Client: The target is a GYD domain protein from the Terrabacteria group: MAKFLYHGRYTQAGFQGVVKEGFGAREAYIRTLAESVGGKVEAFYWAYGQDDVIVLVDAEPSAAAAISLSVNQSGSVQLSTTALLTAAEMDEARTRLPDYRAPGA

The starting nanobody is: QVQLQESGGGLVQAGGSLRLSCAASGYSISTYYMGWYRQAPGKEREFVAAIFPGGPTIYADSVKGRFTISRDNAKNTVYLQMNSLKPEDTAVYYCAANDATSSSSYRYWGQGTQVTVSS

Co-folded model of the target and the binder:
């Protein structure tokens, strides 16, 4: 299990569909979709900003990718996905730093 | 007040079929998400299938092509047709309902019905 932040912006037609269906109904559908691939929605919020929806999901990486692929293929929402790491995971990463040379250095 | 009563569980041989029913009272299922979940001994309850107002369905990958969820709004009942049953399908099956128009995530649960698939 890993954590993924989804944030999306609906097309005009997509958002009109959400308004017609209802925000609670759309949220219930998305929570169930995550469950169908073994994931779990940790947090779900609608937003008034550059994004219209923000969702935090616990899932295996392939399940999280399946959600993103299915949603983006619909064409109703442009969904961006960010894999997240815990502090413990980042501490493991810092023990493995390679030597890196900046371009032209 | 939502009440759900499952029925139709039992013992069946691998490869067989079984149909579960979930009768609802206290509300009309036509406006609710209705779903089936299952729990094997020592395991967490897992999603099986759901049907939404207007007919959209979602299935767990492990049951796609074998299980079919449906509803009869006149009888206020949801069904799970289970075909090609496997020993891995052995579990207590629970009916679930959620008000799809509410921001609440609260689910109503039935008491469960045992399904046992013998090899």
């Amino acid at each position: 299990m890993a954590k993924f932040l989804y944030h999306g912006r609906y097309t005009q037609a997509g958002f009109q569909g959400v308004v017609k269906e209802g925000f609670g109904a759309r949220e219930a559908y998305i929570r169930t979709l995550a469950e169908s691939v073994g994931g779990k929605v940790e947090a779900f919020y609608w937003a008034y900003g550059q994004d219209d929806v923000i969702v935090l999901v616990d899932a295996e990486p392939s399940a999280a990718a399946a959600i993103s692929l299915s949603v983006n293929q619909s064409g109703s929402v442009q969904l961006s996905t960010t894999a997240l790491l815990t502090a413990a995971e980042m501490d493991e990463a810092r023990t493995r730093l390679p030597d890196y040379r900046a371009p032209g250095a | 007040q939502v009440q759900l009563q499952e029925s139709g569980g039992g013992l069946v041989q691998a490869g067989g079929s079984l149909r579960l029913s979930c009768a609802a009272s206290g509300y009309s299922i036509s406006t609710y998400y209705m779903g089936w979940y299952r729990q094997a001994p020592g395991k967490e309850r897992e999603f099986v299938a759901a049907i939404f107002p207007g007919g959209p369905t979602i299935y767990a990958d492990s049951v796609k092509g074998r299980f079919t969820i449906s509803r009869d709004n006149a009888k206020n009942t949801v069904y799970l047709q289970m075909n090609s049953l496997k020993p891995e399908d052995t579990a207590v099956y629970y009916c679930a309902a959620n008000d799809a128009t509410s921001s609440s995530s609260y689910r109503y649960w039935g008491q469960g019905t045992q399904v046992t698939v013998s090899s």

Where do they meet?

Consultant: On a helical stretch of the target, from Gly24 to Ser36. The binder's CDR2 residues Phe52 and Ile58 lie against target Tyr29 and Thr32, and its framework Phe47 covers Thr32, Glu35 and Ser36. Target Glu35 also takes a hydrogen bond from framework Tyr37 and a salt bridge from CDR3 Arg107. Numbering is sequential along each chain, not by an antibody scheme. All structures and outcomes here are computed predictions, with no binding measurements behind them.

Client: What does F52W with A100Y do?

Consultant: It gives a predicted loss, so the starting design remains the current lead. Phe52 rests on target Tyr29 and Thr32, and Ala100 in CDR3 grazes Gly24 and Ala25. With both enlarged, the binder cannot be placed reliably. Crowding is plausible, but either replacement could be responsible.

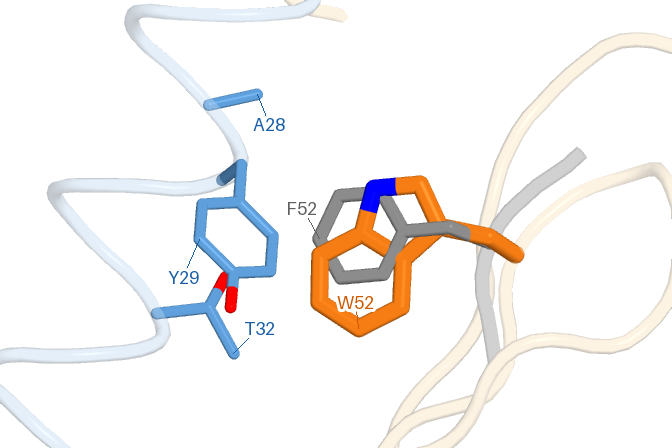
F52W beside target Ala28, Tyr29 and Thr32, with the old side chain gray, the new one orange and target residues blue. The close-ups each come from a single predicted structure, whose polar contacts are dashed; only those that persist from model to model count as bonds in the text.

Client: And N98R with A100L, both in CDR3?

Consultant: Predicted binding is improved, and this mutant becomes the current lead. Asn98 has no steady contact, whereas Arg98 just reaches target Ala28 and Arg31. Leu100 turns alanine's light touch into packing against target Ala25. The added hydrophobic contact may help, though the two contributions cannot be separated.

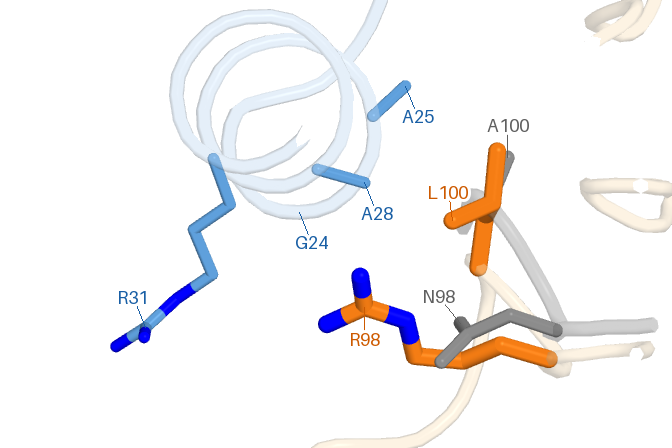
A100L and N98R with target Gly24, Ala25, Ala28 and Arg31.

Client: What about P56S with L100A?

Consultant: Predicted binding is essentially unchanged, and neither replacement is kept. Ser56 in CDR2 brushes target Tyr29, where proline has no steady contact, while Ala100 gives up the packing on Ala25 for a light touch. Both effects may be small, or they may cancel.

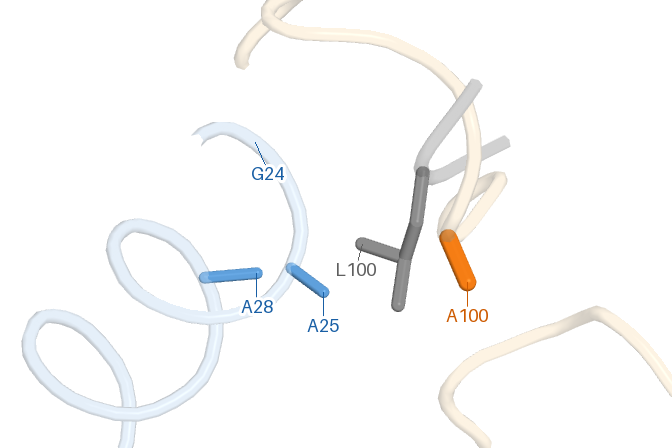
L100A with target Gly24, Ala25 and Ala28.

Client: How does Y33N in CDR1 fare alone?

Consultant: It is inferior by the score. Tyr33 packs against target Thr32, and Asn33 exchanges that packing for a hydrogen bond to the same residue. The bond apparently does not repay the lost surface contact, perhaps because both polar groups must shed water to form it.

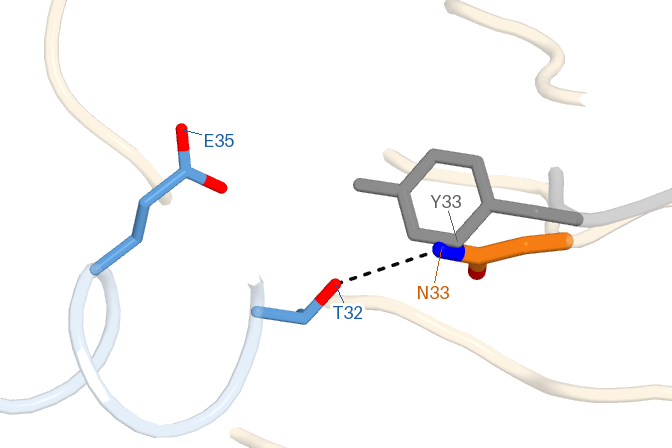
Y33N with target Thr32 and Glu35.

Client: What happens with Y59D and R98T?

Consultant: There is a large predicted loss. CDR2 position 59 skims target Ser36 with either side chain, and Thr98 loses arginine's faint contacts. Binder Tyr33 shifts from target Thr32 to Ala28, while binder Asp61 gains a backbone hydrogen bond with Ser36. This suggests a less favorable seating, which cannot be assigned to either replacement alone.

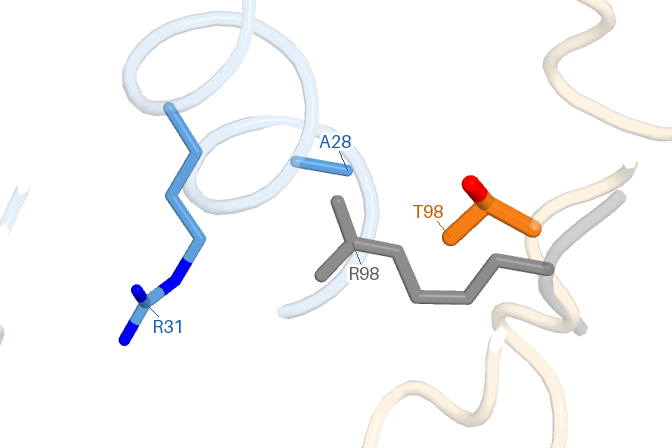
R98T with target Ala28 and Arg31.

Client: And L100F with R107E?

Consultant: The pair is expected to reduce affinity. Phe100 packs against target Ala28 instead of Ala25, and Glu107 loses the salt bridge to target Glu35. Putting a negative charge where a positive one paired with that carboxylate is a likely cost, although the phenylalanine may contribute.

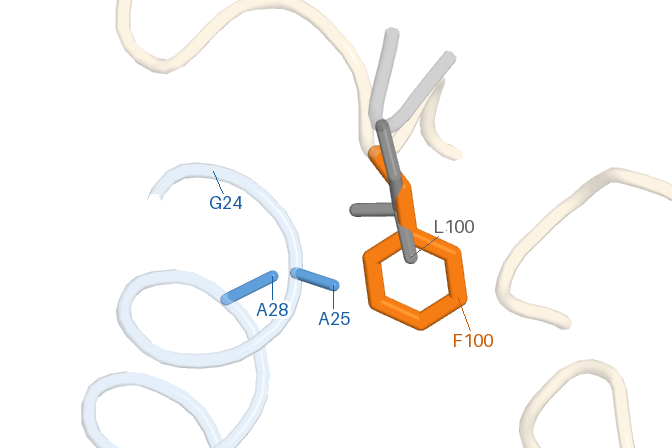
L100F with target Gly24, Ala25 and Ala28.

Client: What if L100A comes with T31S?

Consultant: The predicted effect is negative. CDR1 position 31 has no steady target contact before or after. Ala100 trades leucine's packing for a backbone hydrogen bond with target Ala25. Since L100A is tolerated alongside P56S, the contacts do not clearly explain this loss.

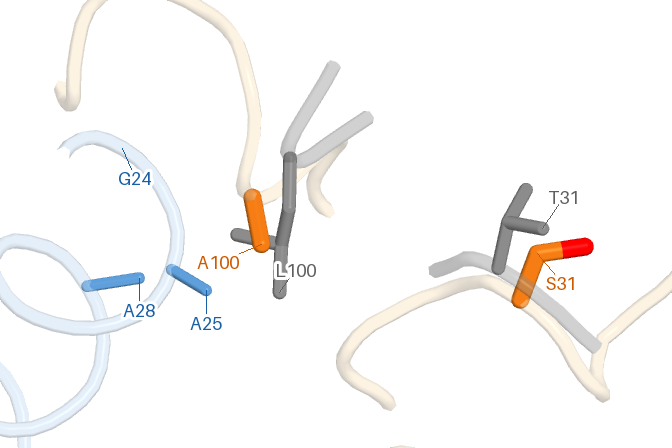
L100A and T31S with target Gly24, Ala25 and Ala28.

Client: How about I58N with R98N?

Consultant: Predicted binding is sharply reduced. Ile58 nestles against target Tyr29, Thr32 and Leu33, whereas the mutant has no dependable binding arrangement. The starting design docks with Asn98, so suspicion falls on Asn58, a polar amide facing a largely nonpolar patch.

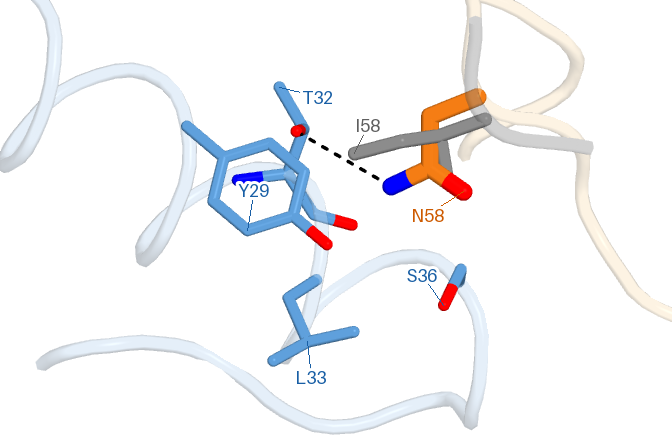
I58N with target Tyr29, Thr32, Leu33 and Ser36.

Client: And F52M with R98Y?

Consultant: That mutant is far inferior by the score. In the current lead, Phe52 spans target Ala28, Tyr29 and Thr32, and Arg98 makes only glancing contacts. No trustworthy complex emerges after the change. Flexible methionine may substitute poorly for a flat ring, or Tyr98 may be hard to accommodate.

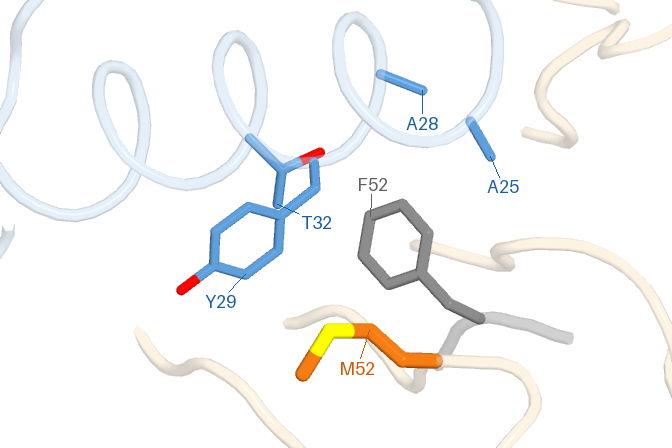
F52M with target Ala25, Ala28, Tyr29 and Thr32.

Client: What do Y33F and F52Y do together?

Consultant: They bring a large predicted loss. Both original rings lean on target Thr32. One loses a hydroxyl and the other gains one, yet that is enough to leave the binder's placement uncertain. The fit here may be sensitive to where polar groups sit.

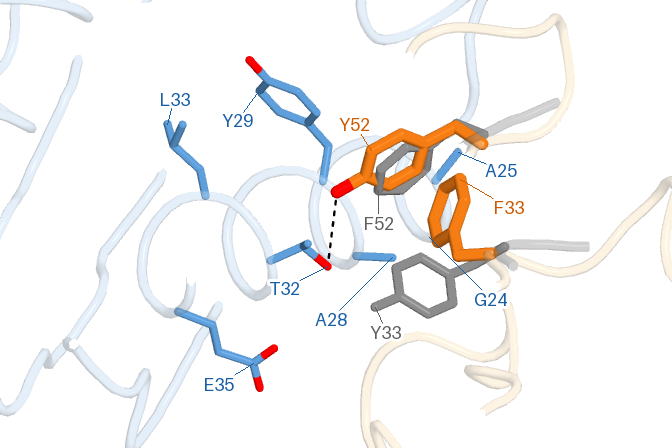
F52Y and Y33F with target residues including Ala28, Tyr29, Thr32 and Leu33.

Client: What about A50V with F52I, both in CDR2?

Consultant: They are expected to reduce affinity greatly. Ala50 just meets target Thr32, which Phe52 also covers, and the mutant yields no reliable contacts to compare. Valine and isoleucine both branch close to the backbone, which could hinder a close approach to the helix, and the aromatic surface is gone too.

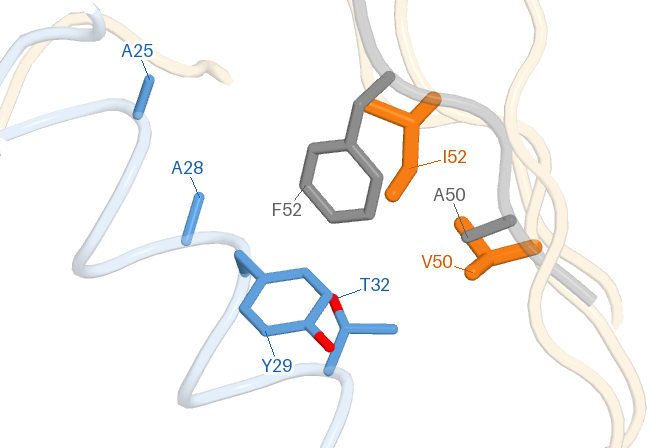
F52I and A50V with target Ala25, Ala28, Tyr29 and Thr32.

Client: And A50K with I58V?

Consultant: The predicted effect is strongly negative, with no convincing docked arrangement. Lysine puts a long, charged chain where alanine sits close to target Thr32, while valine shortens the side chain covering Tyr29, Thr32 and Leu33. Crowding, lost packing or both could account for it.

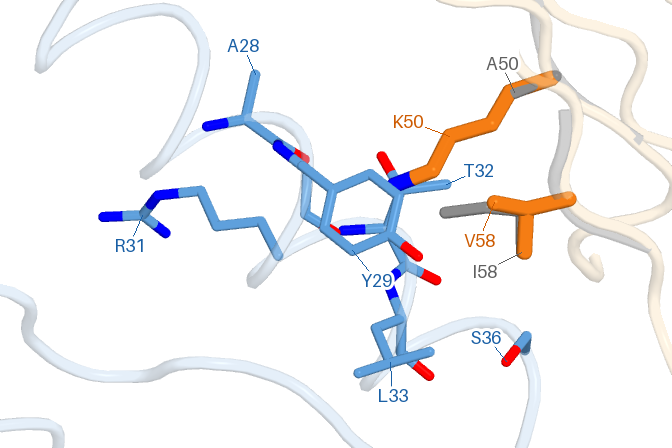
I58V and A50K, laid onto the earlier design's pose, with target residues including Tyr29, Thr32 and Leu33.

Client: How does F52M fare with Y33S?

Consultant: Predicted binding is reduced. Ser33 only grazes target Ala28, and Met52 keeps Ala28 and Tyr29, so both positions let go of Thr32. Binder Arg98 now packs against target Arg31, but that apparently cannot make up for the packing lost around the threonine.

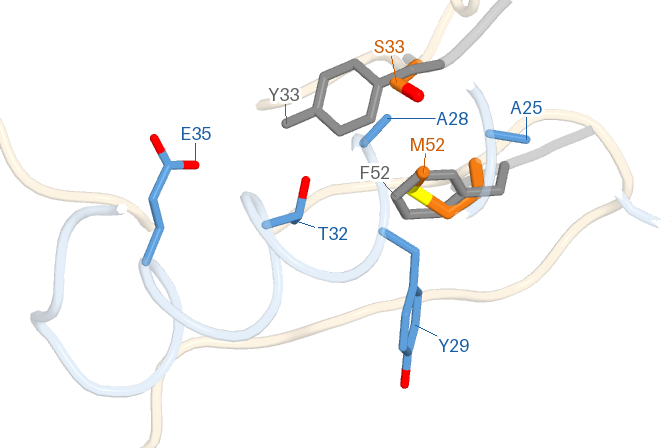
F52M and Y33S with target residues including Ala28, Tyr29 and Thr32.

Client: What about Y33E with R98V?

Consultant: This is a predicted gain, and both replacements join Leu100 in the current lead. Glu33 keeps tyrosine's packing on target Thr32 and adds a hydrogen bond to it. Its longer chain may let it do both where Asn33 only makes the bond. Val98 has no steady contact, and binder Phe52 loses target Ala28, so neither that contact nor arginine's light ones seem essential. The credit belongs to the pair.

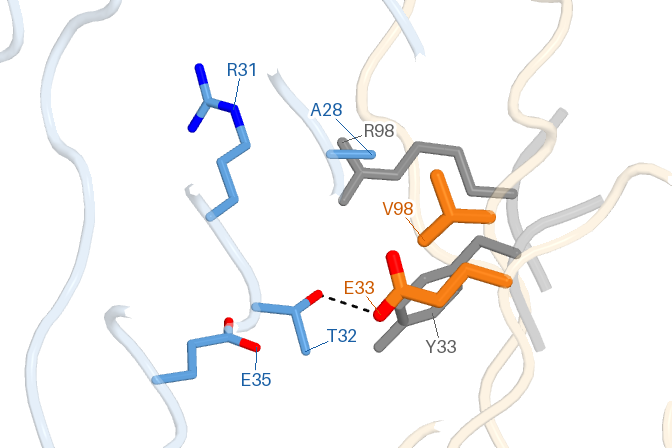
Y33E and R98V with target Ala28, Arg31, Thr32 and Glu35.

Client: And I58L alone?

Consultant: It is expected to enhance affinity, and is carried into the current lead. Leu58 meets the same target residues as isoleucine, Tyr29, Thr32 and Leu33, while binder Arg107 gains a hydrogen bond to Thr32. Moving the branch point outward keeps size and hydrophobicity, and may let the binder settle more snugly.

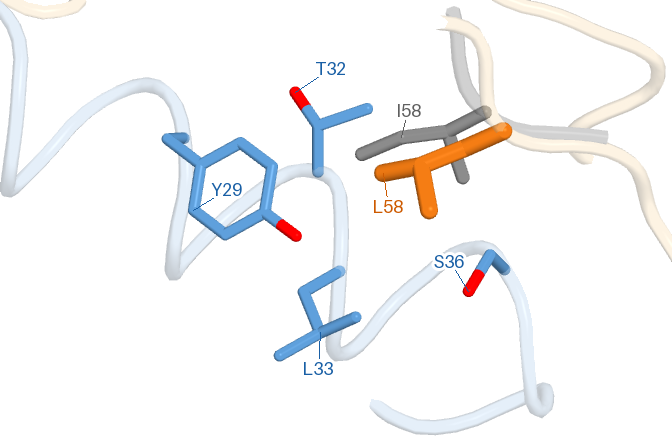
I58L with target Tyr29, Thr32, Leu33 and Ser36.

Client: What does E33P with L58Y do?

Consultant: Predicted binding is greatly reduced, and the complex is no longer modelled with confidence. Proline cannot supply glutamate's side-chain hydrogen bond to target Thr32 and constrains the backbone. Tyrosine may be too bulky for leucine's place against Tyr29 and Leu33.

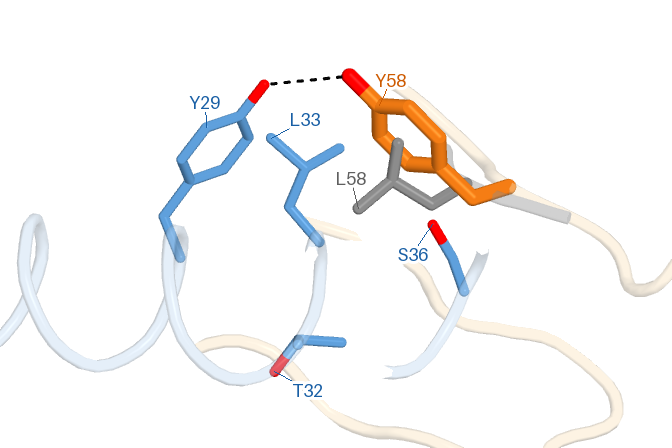
L58Y with target Tyr29, Thr32, Leu33 and Ser36.

Client: How about L100V with R107Y?

Consultant: The mutant is far inferior by the score. Val100 still packs against target Ala25, but Tyr107 merely brushes Glu35, losing both the salt bridge and the hydrogen bond to Thr32. Those missing polar contacts are the likelier cause, consistent with the predicted loss in the mutant carrying R107E.

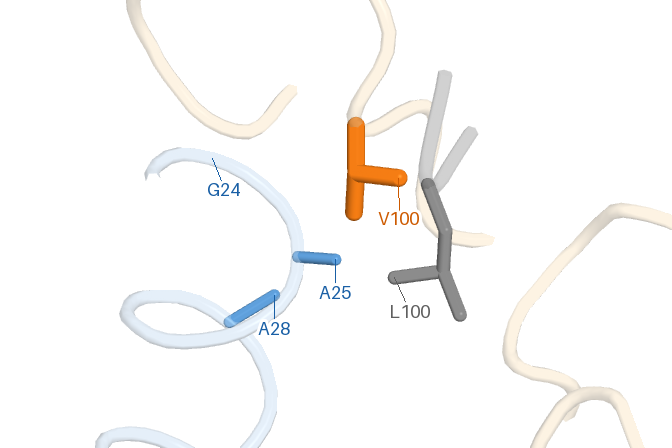
L100V with target Gly24, Ala25 and Ala28.

Client: And F52H with L100Y?

Consultant: The result is a large predicted loss. Tyr100 spreads beyond target Ala25 to Gly24 and Ala28, but the smaller, more polar His52 keeps only Tyr29, and binder Arg107 loses its hydrogen bond to Thr32. Wider contact at the edge of the site seemingly cannot offset less contact with Thr32.

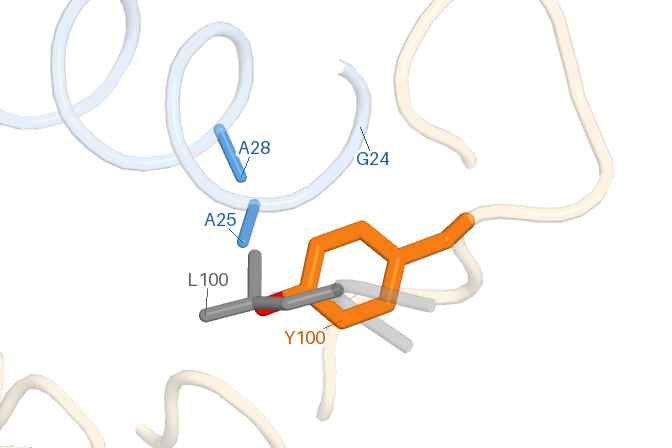
L100Y, with the old binder laid onto the new pose, beside target Gly24, Ala25 and Ala28.

Client: Which design is best overall?

Consultant: The one carrying Y33E, I58L, N98V and A100L relative to the start. It is far superior to the start by the score, and its interface is predicted with confidence. Its sequence is: QVQLQESGGGLVQAGGSLRLSCAASGYSISTYEMGWYRQAPGKEREFVAAIFPGGPTLYADSVKGRFTISRDNAKNTVYLQMNSLKPEDTAVYYCAAVDLTSSSSYRYWGQGTQVTVSS

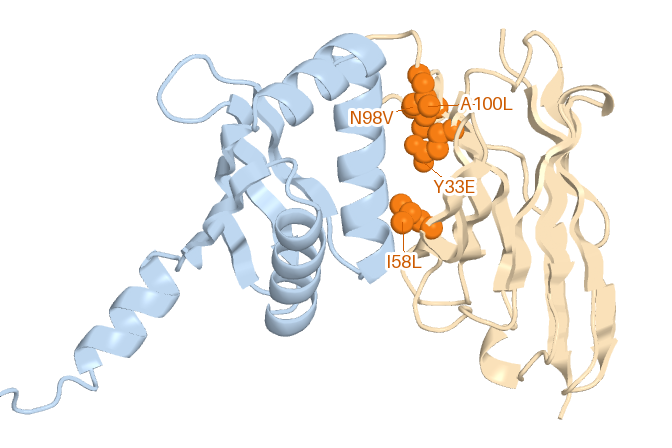
The whole final complex, with the target pale blue, the binder pale orange and side chains that differ from the start as orange spheres.

Client: So what does this target want from a binder?

Consultant: The predictions favor close packing around target Thr32 and Tyr29, with polar partners for Glu35. On the binder, that means phenylalanine at 52, a medium aliphatic chain at 58, preferably leucine, and a residue at 33 that both packs and hydrogen-bonds, as glutamate does. Arg107 links target Glu35 and Thr32. Framework Tyr37 and Phe47 complete the surface, though no mutant tests them. Leucine at 100 covers target Ala25, with less certain benefit, and position 98 needs no direct contact.

The predictions disfavor mutants that replace Phe52, remove the positive charge at 107, enlarge Ala50, put a polar or aromatic residue at 58, or put a short polar residue or proline at 33. Most of those warnings rest on paired replacements, so they are less certain for any one position. Extra contacts are not favored when they come at the expense of packing on target Thr32.